Client: The target is an ATPase from Paenibacillus, possibly just one domain of it: MDEVEKGLYDWIDSLKTEHDKIMELANEKCIEIAVLEGRRKVASAAVDEIKDDVLREKFYNKFIRDVSEAIDKASDELIDLRAARKELKTHLSAIESAMKSSSYSKAP

The starting minibinder is: SDEEDELEAQILFNELIYLIRKTREALEAGDPEEARSYLARFAKAFREYVEVAAMLPDPEAHRDDIREFANAYRELKARI

Backbone model:
Amino acid sequence: MDEVEKGLYDWIDSLKTEHDKIMELANEKCIEIAVLEGRRKVASAAVDEIKDDVLREKFYNKFIRDVSEAIDKASDELIDLRAARKELKTHLSAIESAMKSSSYSKAP
Amino acid sequence: SDEEDELEAQILFNELIYLIRKTREALEAGDPEEARSYLARFAKAFREYVEVAAMLPDPEAHRDDIREFANAYRELKARI
């Protein structure tokens, strides 16, 4: 009996750990986007300082276009992390509710 | 918790900025159907952002952002 109860709480704890990891990853992604946005803002101001057309185009591609694509990718990943967190919270809420009901109806 | 709500608001803020940009890009590309799709997603995320921001310890800190998002929505809606 102690083994079953331990297994149930270990499972719940693992799901809570997964939730905390998703929260950490989401926070890291928010920071990544903020950094990339800052870089793109500076690069957008800087590109007009480059007089050579070939060098200016290479700068634009590397520091504006590629950075914009990285921001879009990170933004989509952040949307997915938020969805995963919501799904996990829904699962945890249901599991904890079921455990509470089982606890109140324990009569083996 | 306050930390979870603060992170949720931060995630939603990033999502709103992204969806505004994608809506504008779709309009510039002459694709109003794609723009309507992004704007509909924006509207849903914006309602969630307002709700989460109201739960934060300092709701006043987000009022300027809410106003700016509302203005952006109205501007983009009128163009579609």

Consultant: All structures and binding outcomes here are computed predictions, not measurements.

Client: What happens with E8I and I17V in the binder?

Consultant: Together they are predicted to destabilize the complex severely. E8 forms salt bridges with target R82 and R85, while I17 only grazes target E37. The variant has no reliable pose. Losing the charge is a plausible cause, but the substitutions cannot be judged separately, and the starting design remains the template.

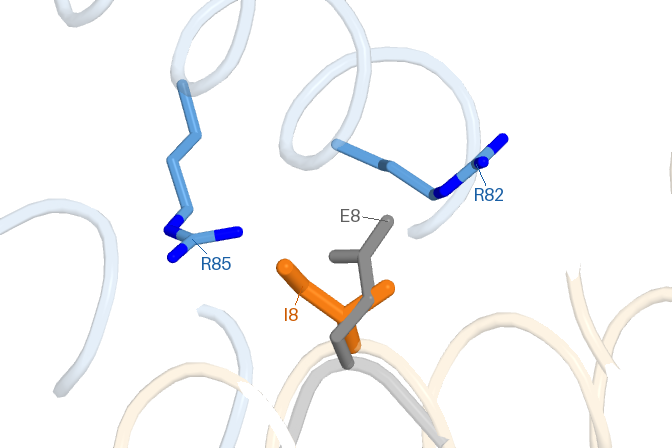
E8I overlaid on the template's pose near target R82 and R85, with the old side chain gray, the new one orange and target residues blue. In every panel, a dashed line is a polar contact in that particular model; the description keeps to bonds found in a majority of the models.

Client: How about Y18N?

Consultant: It is predicted to be tolerated, with no real gain. On the binder's first helix, Y18 lies against target D72, S75, D76 and I79 and hydrogen-bonds to D76. The smaller asparagine only brushes I71, D72 and S75. New contacts elsewhere, including a salt bridge from binder E8 to target K86, may offset the losses. The template stays.

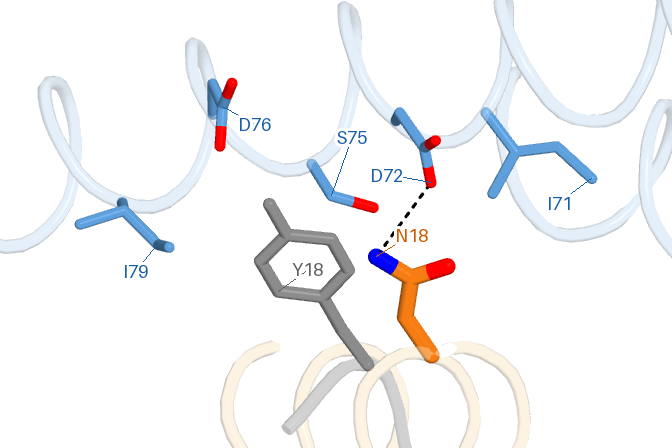
Y18N with target I71, D72, S75, D76 and I79.

Client: And N14L with Y18A?

Consultant: Predicted binding is about the same, so neither is kept. Binder position 14 trades contact with target L78 for packing against C30 and I33, while alanine at 18 makes no lasting contact. A gain at one position could be masking a loss at the other.

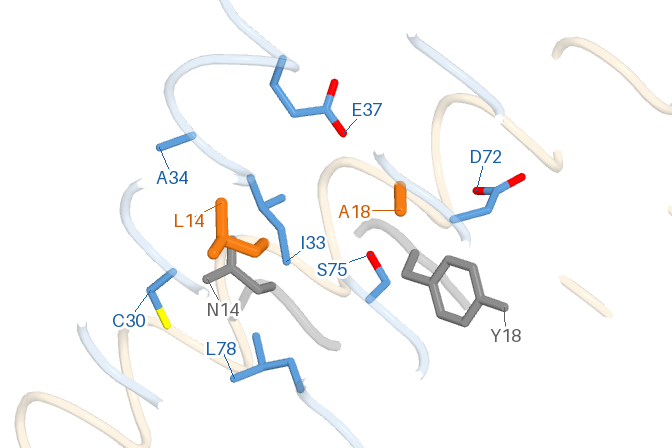
N14L and Y18A with nearby target residues, including C30, I33, D72, S75 and L78.

Client: What do L12V and R41Y do?

Consultant: They are expected to neither help nor hurt, and the template is unchanged. Valine at 12 leans on target R82 as leucine does. Position 41, on the binder's second helix, hardly reaches target I79 with either side chain.

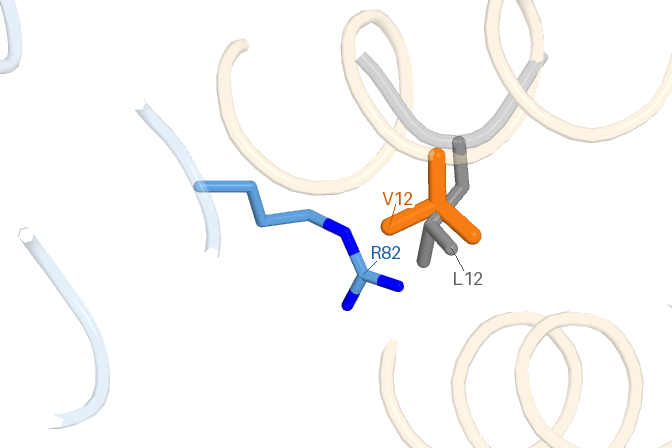
L12V beside target R82.

Client: What about Q10W with E15W?

Consultant: This design is predicted to be highly damaging and is dropped. In the template, Q10 rests on target C30, and E15 touches I79 and pairs with R82. No dependable pose emerges with the tryptophans. Their bulk may crowd the interface, though either one could be responsible.

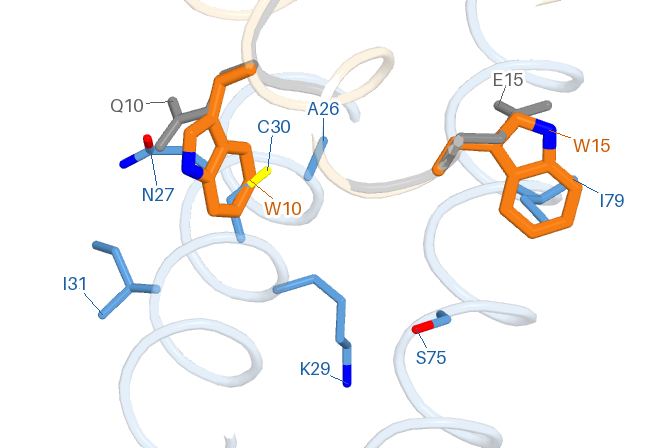
Q10W and E15W overlaid on the template's pose, with target residues including C30, S75 and I79.

Client: And L12M?

Consultant: It is predicted to be tolerated, without benefit, and is not kept. Methionine also lies against target R82, so position 12 seems to accept various nonpolar side chains. Binder E8 loses its salt bridge to R82 at no evident cost.

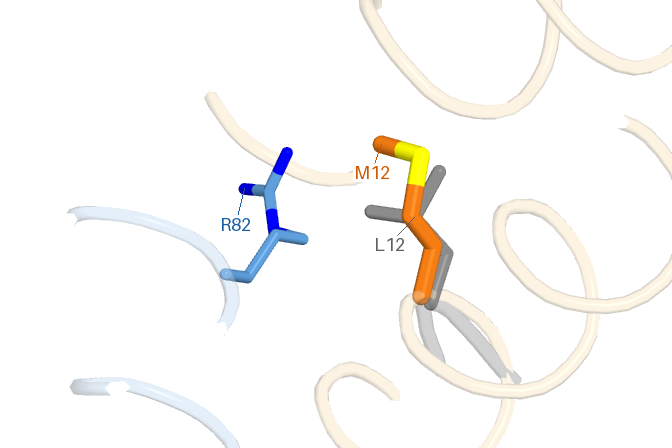
L12M beside target R82.

Client: How does E15L fare?

Consultant: E15L is predicted to boost binding. Leucine gives up the salt bridge to target R82 but keeps the contact with I79, a hydrophobic residue that probably prefers a nonpolar neighbor to a carboxylate. Meanwhile, binder E8 switches from target R85 to K86, and binder I11 shifts from target A26 to C30. This design becomes the template.

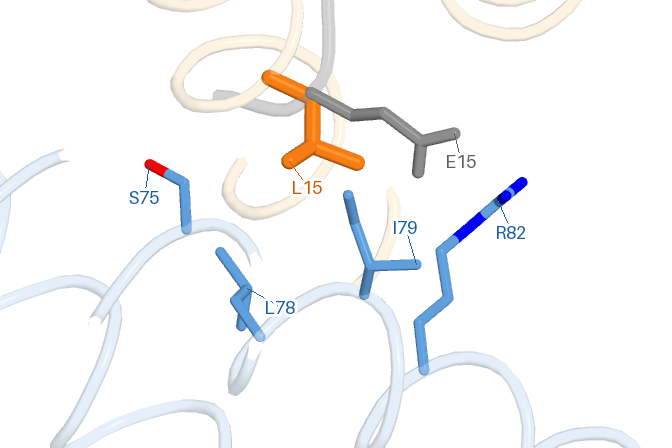
E15L with target S75, L78, I79 and R82.

Client: What about K77A?

Consultant: No change in binding is expected. This position on the binder's third helix has no persistent target contact as lysine or alanine, and K77 stays.

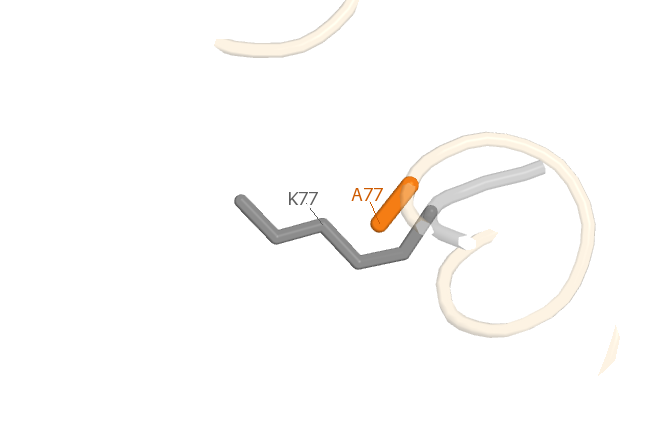
K77A, with no target residue close enough to draw.

Client: What does Y18N do on this template?

Consultant: Here it is predicted to stabilize the complex, and it is carried forward. Tyrosine now just rests on target D72 and S75, whereas asparagine hydrogen-bonds to both. Binder L15 also reaches S75, and binder R21 settles against target S68, hydrogen-bonding to its backbone. The short amide may let the helices sit closer. Since it is neutral alongside E15, its value appears to depend on its neighbors.

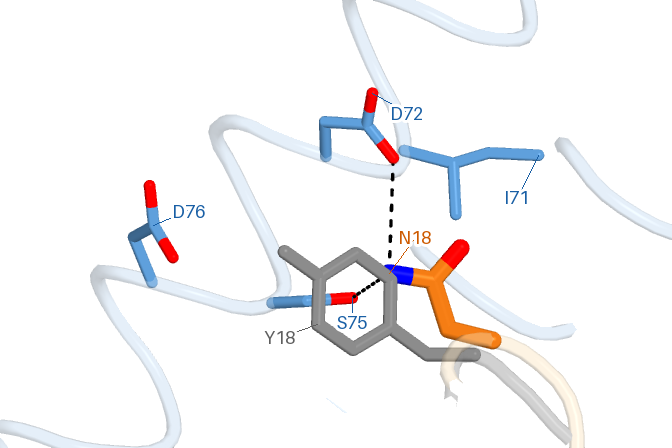
Y18N with target I71, D72, S75 and D76.

Client: And L7Y?

Consultant: It is expected to hurt badly. L7 nestles among target M23, A26 and N27, and with tyrosine there is no trustworthy pose. The ring is probably too large for that spot, so leucine stays.

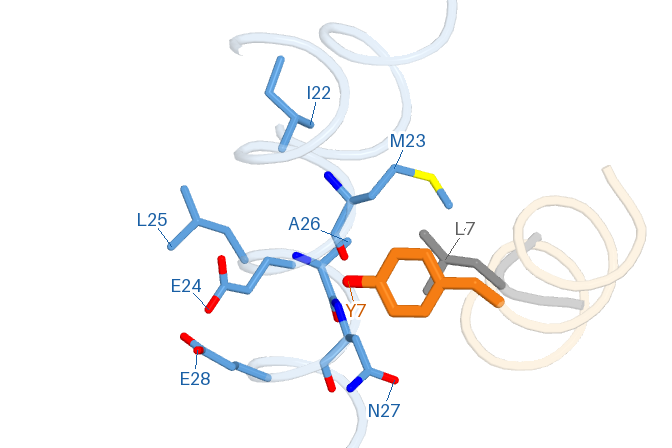
L7Y overlaid on the template's pose, with target residues including M23, A26 and N27.

Client: How about N18H?

Consultant: Histidine is predicted to diminish binding. It touches target D72 and S75 but loses asparagine's hydrogen bonds to them. The contacts of binder L15 with S75 and binder R21 with S68 vanish too. As with tyrosine, a ring may hold the helices apart. The template keeps N18.

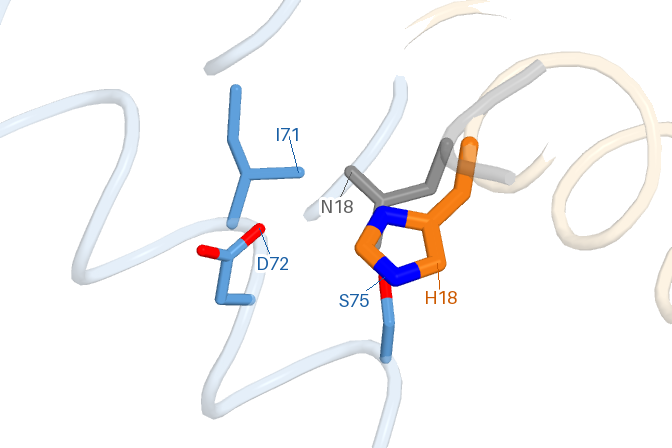
N18H with target I71, D72 and S75.

Client: What comes of I11L?

Consultant: It is predicted to be damaging, so I11 stays. Both side chains contact target L78 and R82, and binder N14 even gains a hydrogen bond to the backbone of target C30. The contacts don't explain the decline, though isoleucine's branching may fit better.

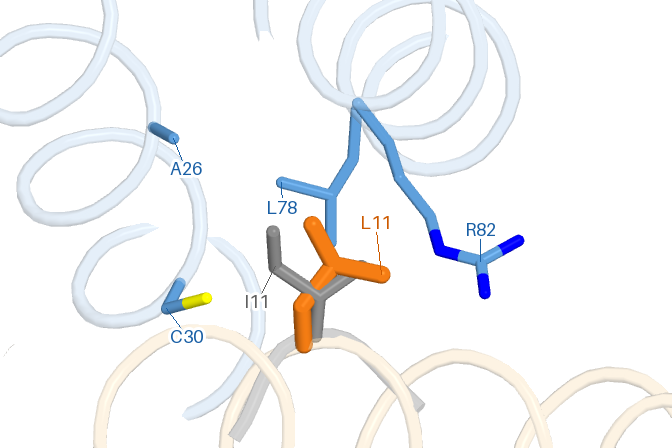
I11L with target A26, C30, L78 and R82.

Client: And N14L with I20T?

Consultant: The pair is predicted to be advantageous, and both enter the template. N14 touches target I33, while leucine covers both C30 and I33, a sensible match for that nonpolar patch. Position 20 has no regular target contact either way, and binder N18 loses its hydrogen bond to S75. Leucine looks the likelier contributor, but no design isolates it.

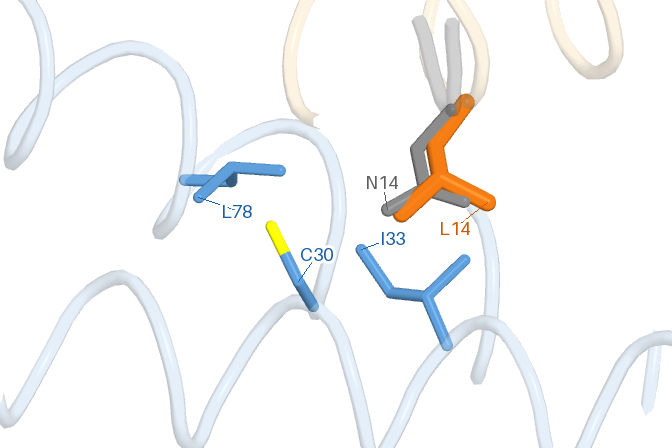
N14L with target C30, I33 and L78.

Client: What about Y38F?

Consultant: It is expected to leave binding much as it is. Neither ring, on the binder's second helix, engages the target consistently, so removing the hydroxyl changes little. Y38 stays.

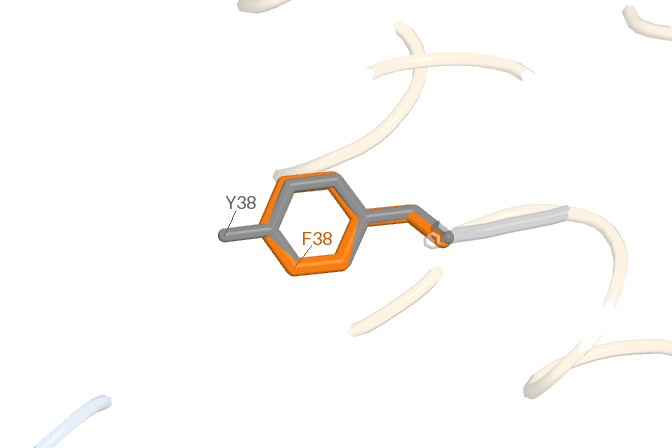
Y38F, with no target residue near enough to show.

Client: How do L7Q and E48V fare together?

Consultant: They are predicted to diminish binding sharply and are discarded. Glutamine puts a polar group where L7 meets target M23, A26 and N27, and valine cannot make E48's salt bridge to target R82. With no credible pose for the variant, either loss or both could be to blame.

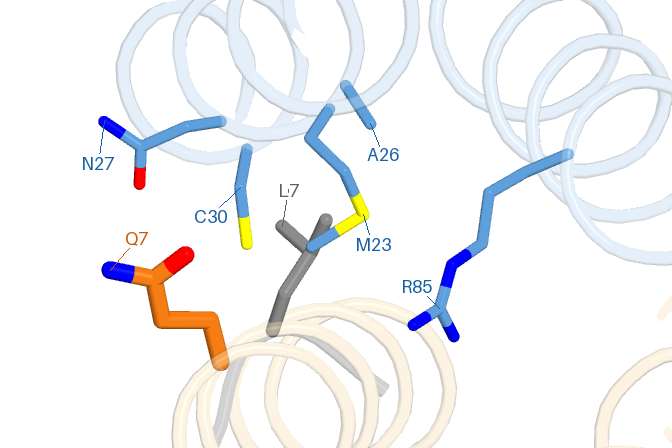
L7Q with target M23, A26, N27, C30 and R85.

Client: And M55L?

Consultant: The prediction is neutral, so the template stands. Neither methionine nor leucine at this second-helix position stays in touch with the target.

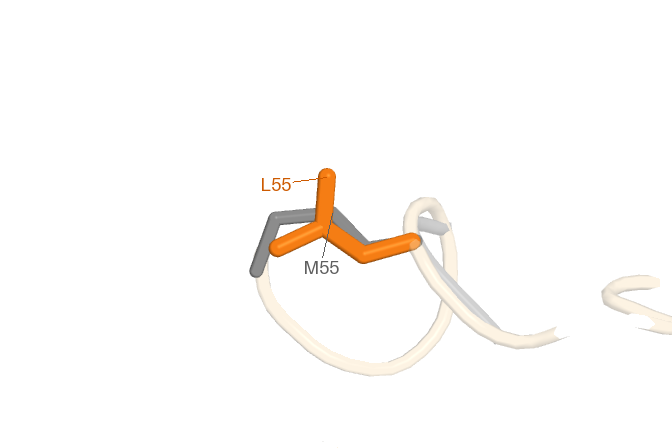
M55L, with no target residue close enough to draw.

Client: Which design comes out best overall?

Consultant: The one carrying N14L, E15L, Y18N and I20T. It is predicted to bind far better than the starting design, with a confidently modeled interface: SDEEDELEAQILFLLLINLTRKTREALEAGDPEEARSYLARFAKAFREYVEVAAMLPDPEAHRDDIREFANAYRELKARI

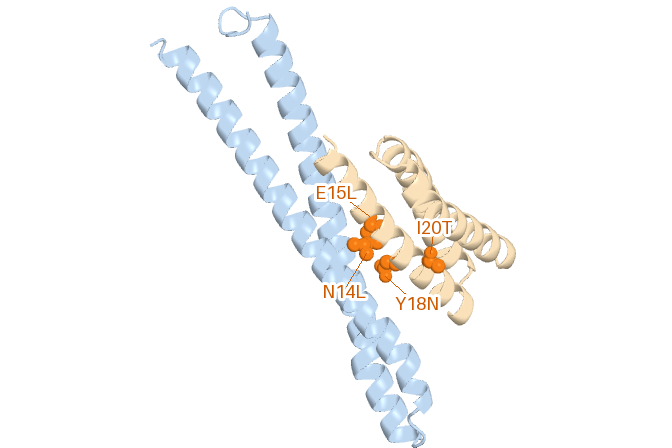
The whole final complex, with the target pale blue, the binder pale orange and side chains that differ from the start as orange spheres.

Client: So what does this target want from a binder?

Consultant: The predictions favor a helix with a stripe of medium-sized nonpolar side chains. Binder L7 meets target M23, A26 and N27, I11 meets L78 and R82, L14 meets C30 and I33, and L15 meets S75 and I79.

Complementary charges flank that stripe. Binder E4 pairs with target K89, E8 with R82 and K86, and E48 with R82. At the other end, binder R21 and K22 pair with target D72. Once L15 is present, the predictions favor asparagine at 18, which hydrogen-bonds to D72, over either ring.

They argue against tyrosine at 7, leucine at 11 and histidine at 18. Tryptophans at 10 and 15, glutamine at 7, and removing the charge at 8 or 48 also look risky, though that evidence comes only from paired substitutions. The changes tried at binder positions 12, 38, 41, 55 and 77 make little predicted difference.